Side-chain replacements in a minibinder against a type I restriction endonuclease R subunit

The target is a bacterial protein annotated as restriction endonuclease, type I, EcoRI, R subunit/Type III, possibly a single domain of it.

Target sequence: MIKLALSNLTLEDLKSLIKLQEHRIAAYEWTEVDAIVLTDRERLQLQEITSHLVNHDTALMNEATIWSRAIYPLLLLAEQADIEAWAEVSLYGKFNQVELFGTADGVLGKSVAGRIESPYLIVIEAKKGIEAANPVFQLYGQLLAAAYQNWLNNHQAQQEIFGCYTIGDTWKFLKAEVRDLEDGLPTLSVEFSREYVEKLEAETIFKILKKIVNHYVNLSQRQEETT

Starting sequence of the 92-residue minibinder: SEAEKKFDRLKEEAGKEADKQMRKNGLPGAQVNLMKDGTEIGVYIFADNPDAKEAESVSDELMVDKGKSYLALPVTPENAKEKIRKGIKALN

Computed backbone of the complex, before any changes:
């Protein structure tokens, strides 16, 4: 078994593990959120969260402070039913003769008895420090590991996982589809949103998170009704 | 099915043993995942390791990177307690 840390993934590594299909940045359906109506409570909480960005010089904040004040609180606000936000979530995946291992900064996923379990819905990675490489390849590996764990839990050959990476208070969303997980070389297909700046667009960012979580919750309710 | 019931029993027993051993070895904040892997349970234990700076494969079942340890233990009913005990002890 070859063991490969998510933090060390290269494009060459990824191409040996999966068939990579990267799509253009666009306004995809999963980012269309105008119809989502927020409660008064949600609007007040968003205003409180964004005040940390508006009322402070974010150029002087370190990444951990921005994460704690502004990024992770949006994940907490998006919790619904048994989907909860967790920080520093370790992920593991196995693809052919390669074991992937590493940590995601944040996850929205199912919580059972005080533990995060599958399904993982949204994986968030924050860029750390000025010296850090672009996190995209690490995020792809995290999405693959999350999809592997979801596949072991529900045995569906196609897994839909969302991702996000942040730089300061800037968010970029990814919709990932992992197909043919039972094969030696599955496909990773990725759609990218535009960038969203939280101090200006917190409501849109939150609605995207909420849309993703609500879709899962609605699907789970339909499955329970048919059993 | 009988196969599903056997899996659930192994998962429950492995989880209890992992919790026991983690408390015995003082590993707060460790993440435990229990996943089906064919006829086995994959026991995945992820714990803090402040000394781990770079990615390294410590053994066939133990990897480290950036302040974390990643223990991956495939277990059966016959070997679960022993493998979990030894694996978690190696995290110390």
């Amino acid at each position: 078994m070859i063991k490969l840390a998510l933090s060390n993934l290269t494009l060459e590594d990824l191409k040996s593990l999966i068939k990579l299909q990267e799509h253009r940045i666009a306004a995809y359906e999963w980012t269309e959120v105008d119809a989502i109506v927020l409660t008064d409570r949600e609007r007040l909480q968003l205003q409180e969260i964004t005040s940390h960005l508006v009322n402070h010089d974010t150029a002087l904040m370190n990444e951990a402070t921005i994460w704690s004040r502004a990024i992770y609180p949006l994940l907490l606000l998006a919790e619904q039913a048994d989907i909860e936000a967790w920080a520093e979530v370790s992920l593991y995946g196995k693809f052919n003769q390669v074991e992937l291992f590493g940590t995601a900064d944040g996850v929205l996923g199912k919580s059972v008895a005080g533990r995060i379990e599958s399904p993982y819905l949204i994986v968030i990675e924050a860029k750390k420090g000025i010296e850090a490489a672009n996190p995209v390849f690490q995020l792809y590996g995290q999405l693959l590991a999350a999809a592997y764990q979801n596949w072991l839990n529900n045995h569906q050959a196609q897994q839909e996982i969302f991702g996000c990476y942040t730089i300061g208070d800037t968010w970029k969303f990814l919709k990932a589809e992992v197909r043919d997980l039972e094969d030696g070389l599955p496909t990773l297909s990725v759609e990218f949103s535009r960038e969203y700046v939280e101090k200006l667009e917190a409501e849109t960012i939150f609605k995207i998170l909420k849309k993703i979580v609500n879709h899962y919750v609605n699907l789970s309710q339909r499955q329970e009704e048919t059993t | 099915s009988e196969a599903e019931k056997k899996f659930d029993r192994l998962k429950e027993e492995a989880g209890k043993e992992a919790d026991k051993q983690m408390r015995k070895n003082g590993l707060p904040g460790a993440q435990v995942n229990l996943m089906k892997d064919g006829t086995e349970i994959g026991v995945y234990i992820f714990a803090d390791n402040p000394d781990a700076k770079e990615a390294e494969s410590v053994s066939d079942e133990l990897m480290v990177d950036k302040g974390k340890s990643y223990l991956a233990l495939p277990v059966t009913p016959e070997n679960a307690k022993e493998k979990i005990r030894k694996g978690i002890k190696a995290l110390n």

All structures and effects on binding are predicted by computation, and none is measured experimentally.

Round 1 makes the replacement G42L in strand 2 of the binder, which is expected to enhance affinity greatly. Glycine has no side chain and makes no stable contact with the target, whereas leucine lies against target Y92. Nearby, binder Y44 gains contact with target S90 and a hydrogen bond to the backbone of target L91. Binder Q31 stops packing against S90 but forms a hydrogen bond to the backbone of target E88. The benefit probably comes from covering an aromatic ring with a nonpolar side chain, which may also settle the neighbouring residues. The G42L variant becomes the parent, the design on which further replacements are made and judged.

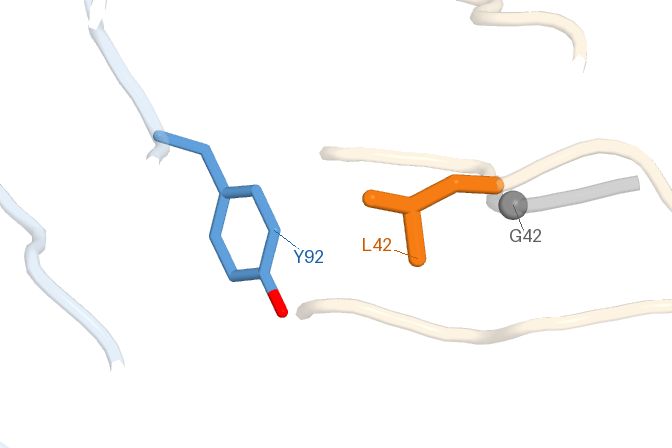
G42L beside target Y92, with the old residue in gray, the new side chain in orange and the target residue in blue. Here and below, any dashes link polar atoms that lie close in one sampled model; a bond that most other predictions lack is treated as absent in the text.

In round 2, S57V in strand 3 is expected to leave affinity about the same. Serine and valine both rest against target K3, so exchanging a hydroxyl for a branched nonpolar group brings no new partner. The parent keeps S57.

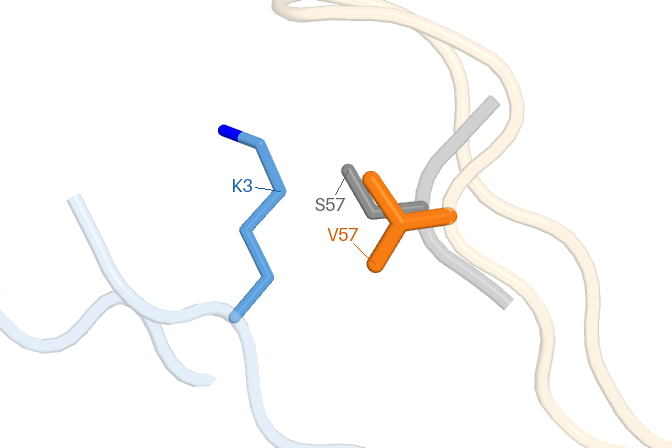
S57V beside target K3.

Round 3 introduces F46M in strand 2, and enhanced affinity is expected. The parent's phenylalanine contacts target E88, S90 and T103, while methionine retains only S90 and T103. The contacts alone therefore do not explain the gain. One possibility is that a slender, flexible side chain fits this polar patch more easily than a rigid ring. F46M is carried forward with G42L.

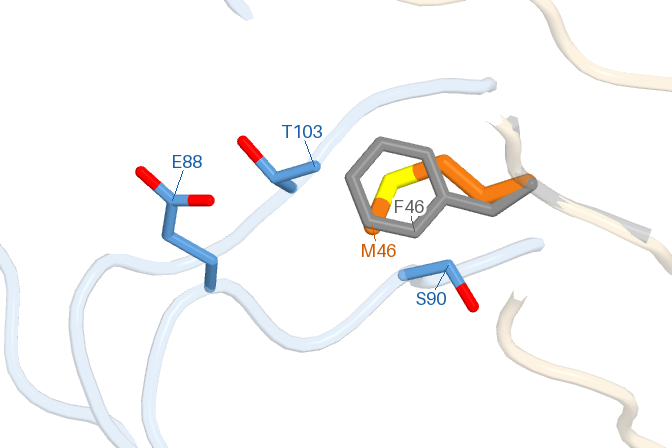
F46M with target E88, S90 and T103.

The round 4 combination, M35S/M46Q/S59D, is expected to reduce affinity sharply. Binder M35 spans target Y92, Q149 and L152; the shorter serine keeps only L152 of these and hydrogen bonds to target N153. Binder Q46 stays against target S90 and hydrogen bonds to T103 and the E88 backbone, while the backbone of binder D59 bonds to target K3. Binder Q31 loses its bond to the S90 backbone. The new polar contacts apparently fail to repay the lost nonpolar packing, although no single replacement can be blamed. None is kept.

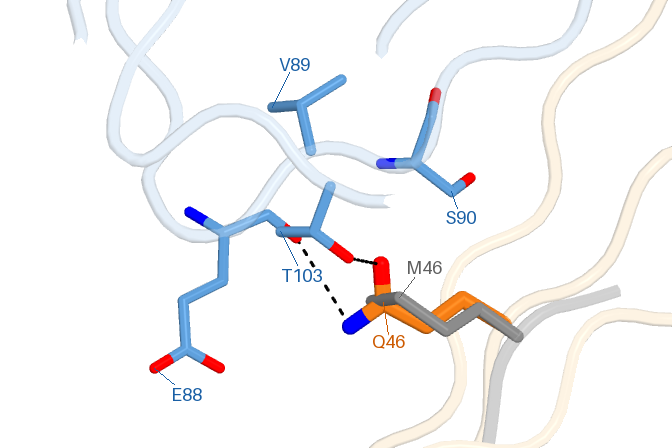
M46Q with target E88, V89, S90 and T103.

Round 5 tests V32R/M46V/S57G, a set expected to reduce affinity. Binder R32 presses against target R115, bringing like charges together. Valine at binder position 46 still reaches target S90 but no longer T103, and glycine at 57 gives up the contact with target K3. Repulsion and lost packing could each contribute, and together they seem to outweigh a new salt bridge between binder D37 and target K94. The parent stands.

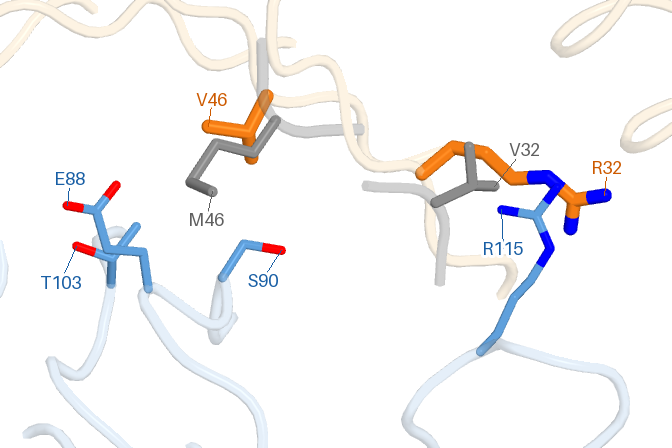
M46V and V32R with target E88, S90, T103 and R115.

For N33Q/T39S/Y44L in round 6, little change in affinity is expected. Binder N33 hydrogen bonds to target S90 and Y120; the longer glutamine bonds to Y120, Q149 and the S90 backbone and also touches I116. Leucine at binder position 44 keeps contact with target Y92 but loses the tyrosine's packing on S90 and L91 and its bond to the L91 backbone. Binder loop position 39 has no lasting contact in either form. Gains at 33 may offset losses at 44, and the set is not adopted.

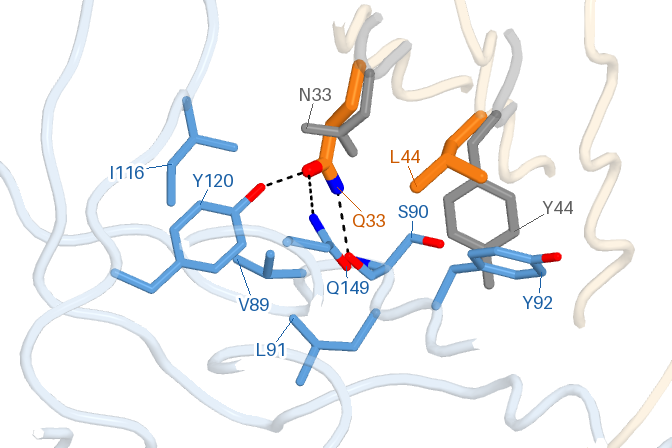
N33Q and Y44L with target S90, L91, Y92, I116, Y120 and Q149.

Round 7 combines F7L/M22L/A72L and is expected to enhance affinity. Binder positions 7 and 22, in helix 1, make no stable target contact before or after. In strand 5, A72 only grazes target Y92, whereas leucine packs against it, although binder L42 now falls back from that ring. Binder Q31 gains contact with target V89 and a further hydrogen bond to S90, and binder D37 meets target L152. Better nonpolar cover of Y92 is a plausible cause, but effects of the helix replacements on the binder's fold cannot be separated from it. All three enter the parent.

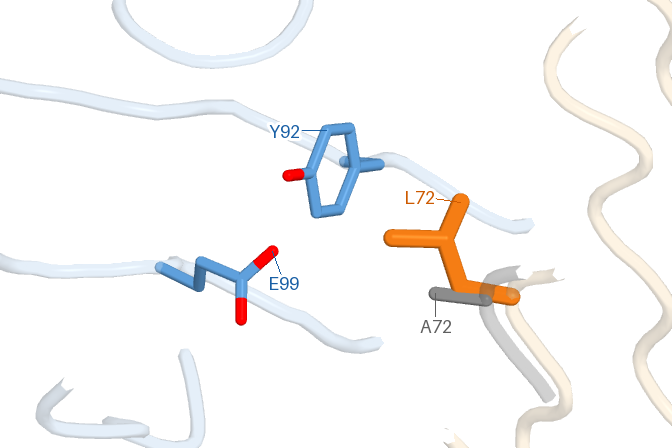
A72L with target Y92 and E99.

In round 8, K11R/G15Y/V64L leaves the expected affinity essentially unchanged. Arginine at binder position 11 preserves the lysine's salt bridge to target E117, and position 64 remains at the fringe of target F101. Binder Y15 lies against target R115, which glycine hardly reaches, but R115 loses its salt bridge with binder D19 and its packing with binder V32. This looks like an exchange of partners without net benefit, and the parent is retained.

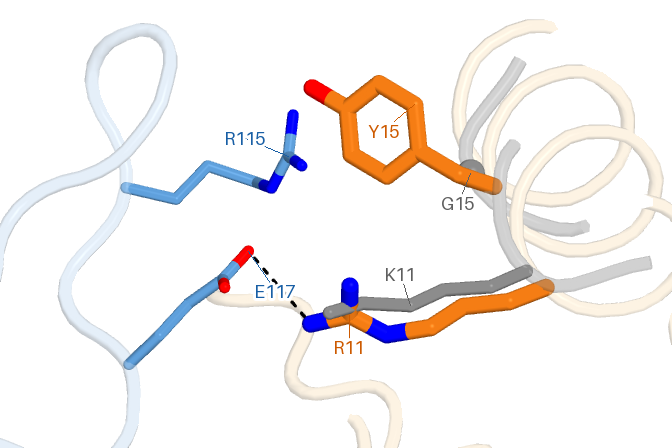
K11R and G15Y with target R115 and E117.

Round 9 applies S57V to the current parent, and again no appreciable effect on affinity is expected. Valine contacts target K3 as serine does, so the replacements adopted since round 2 reveal no preference between them. Serine stays.

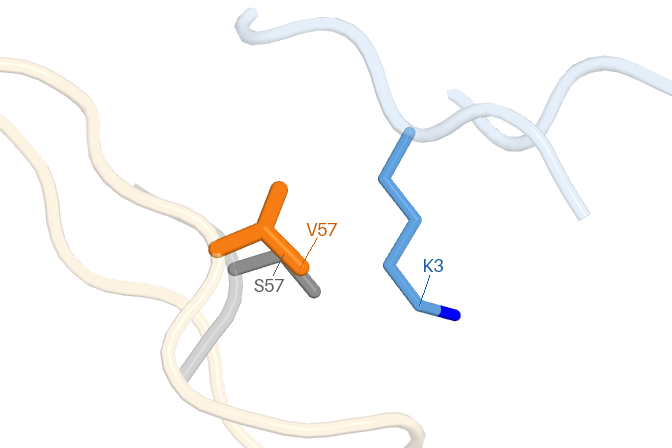
S57V next to target K3.

With D19E/P77K/A90K, round 10 is expected to match the parent in affinity. Glutamate at binder position 19 maintains the salt bridge to target R115, suggesting that either acidic side chain can reach this flexible partner. Binder positions 77, in a loop, and 90, in helix 2, do not engage the target with either the old residues or lysine. The set is not carried forward.

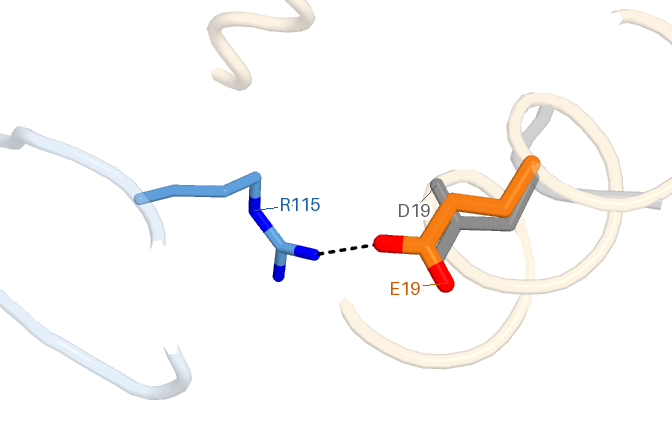
D19E beside target R115.

Round 11 makes M46R/V64K/K66E, for which a large reduction in affinity is expected. Binder R46 hydrogen bonds to target S90 and the E88 backbone in place of the methionine's packing on S90 and T103. Binder E66 largely loses the lysine's contact with target S7, and position 64 still only brushes target F101. Confining a charged group where methionine fits may cost more in lost hydration than hydrogen bonds return. That reading agrees with round 4, although neither round isolates position 46. The parent is unchanged.

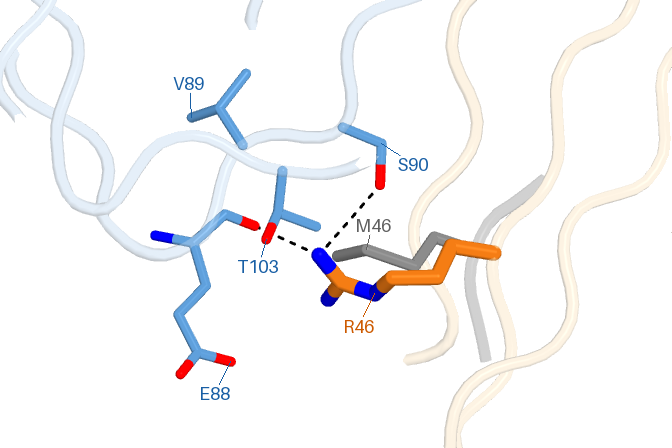
M46R with target E88, V89, S90 and T103.

The replacements of round 12, L7I/S57V/S59D, are expected to be neutral for affinity. Binder position 7 stays out of contact, V57 rests on target K3 as serine does, and D59 is as marginal to K3 as S59. Binder V32 loses its packing with target R115. The set is not kept, but its tolerance of S59D suggests that the loss in round 4 arises mainly from M35S, M46Q or both.

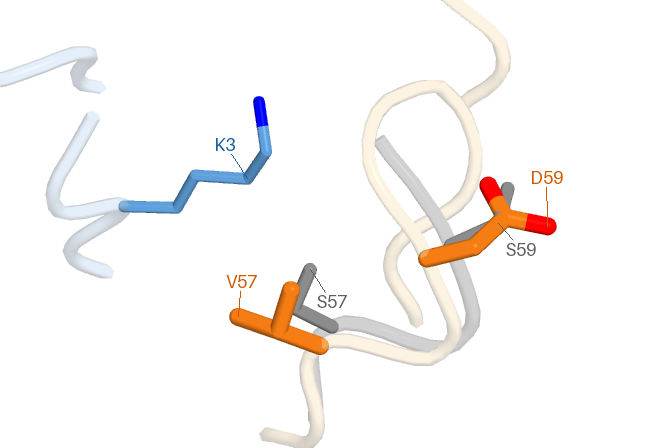
S57V and S59D with target K3.

Round 13 tests Y44R alone, and affinity is expected to hold steady. Arginine still lies along target L91 and Y92, and it hydrogen bonds to the side chain and backbone of S90 instead of the L91 backbone. Surrounding contacts rearrange: binder N33 switches from target Y120 to the I116 backbone, binder L42 returns to Y92, and binder M35 leaves target L152. Arginine's long stem and polar tip appear to substitute for the tyrosine's ring and hydroxyl. The parent retains Y44.

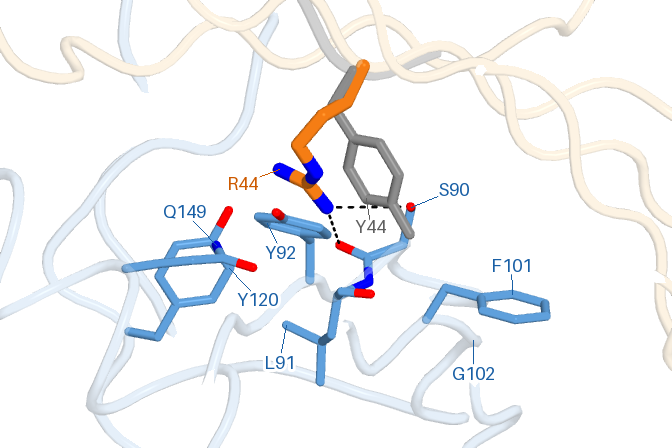
Y44R with target S90, L91, Y92 and surrounding residues.

In round 14, the loop replacement K66R is expected neither to enhance nor to reduce affinity. Both side chains are long and positively charged, and both lie against target S7, with no added interaction from the guanidinium group. K66 remains in the parent.

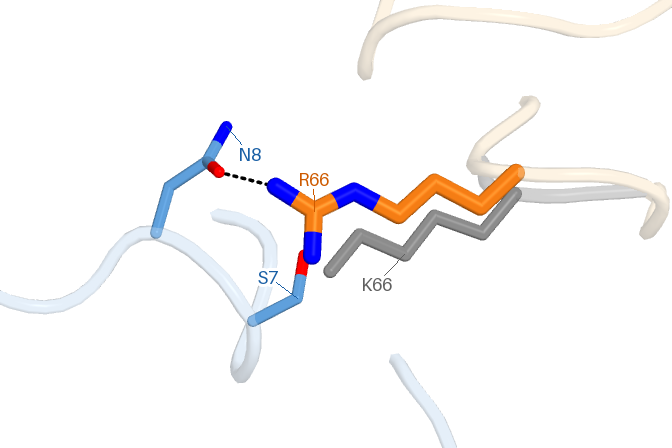
K66R with target S7 and N8.

Round 15 shortens a strand 1 side chain through Q31S, with about the same affinity expected. Glutamine hydrogen bonds to target S90 and to the backbones of E88 and S90, and it packs against V89; serine makes only glancing contact with S90. The contacts do not account for this tolerance, though such hydrogen bonds may offer little advantage over bonds to water. The parent keeps Q31.

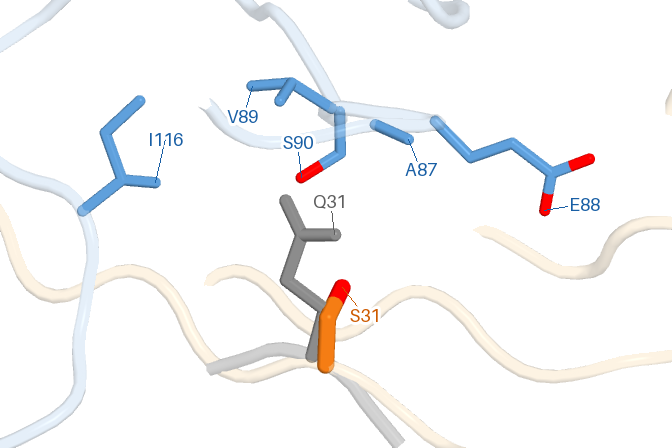
Q31S with target A87, E88, V89, S90 and I116.

Round 16 introduces L42D/Y44R/Y70V, which is expected to reduce affinity. Aspartate at binder position 42 loses the leucine's light contact with target Y92 and L152. Binder R44 packs against Y92 and hydrogen bonds to target S90 and Q149. Binder Y70 covers target F101 and G102, whereas valine only skims S90 and F101. Because Y44R alone is neutral in the same parent, the likelier causes are a charge near a nonpolar patch at 42, the loss of the ring at 70, or both. The set is not adopted.

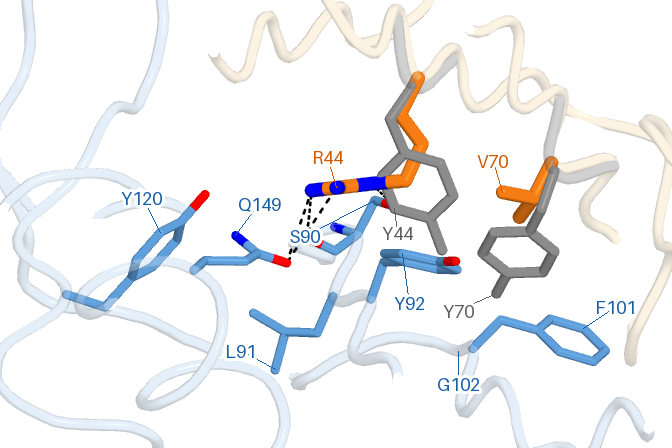
Y44R and Y70V with target S90, L91, Y92, F101, G102 and Q149.

The best design of the series is the parent established in round 7. It carries F7L/M22L/G42L/F46M/A72L, which together are expected to enhance affinity greatly over the starting design.

Final sequence: SEAEKKLDRLKEEAGKEADKQLRKNGLPGAQVNLMKDGTEILVYIMADNPDAKEAESVSDELMVDKGKSYLLLPVTPENAKEKIRKGIKALN

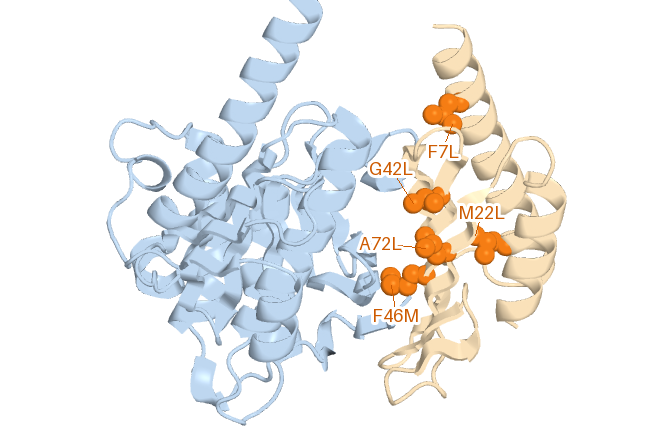
The whole final complex, with the target in pale blue, the binder in pale orange and the side chains that differ from the start as orange spheres.

The predictions favor a binder that lays nonpolar side chains over target Y92 and its neighbours. Leucine in place of glycine at binder position 42 has the strongest individual support, followed by methionine in place of phenylalanine at 46, against target S90 and T103. Combined replacements also support binder L72 on target Y92, binder M35 across target Y92, Q149 and L152, and binder Y70 over target F101 and G102. Binder position 44 accepts tyrosine or arginine, each able to pack and hydrogen bond, and leucine is tolerated alongside N33Q/T39S.

Around this core, the favored design pairs binder K11, D19 and K68 with the opposite charges of target E117, R115 and E88, respectively. Charge-preserving replacements at binder positions 11, 19 and 66, serine at 31 and valine at 57 make little predicted difference. The changes to avoid, all inferred from combinations, are a small polar residue at 35, an acid at 42, glutamine, arginine or valine at 46, a small side chain at 70, and a positive charge at 32 facing target R115. At positions 35 and 46 in particular, the predictions favor well-fitted nonpolar packing over additional hydrogen bonds.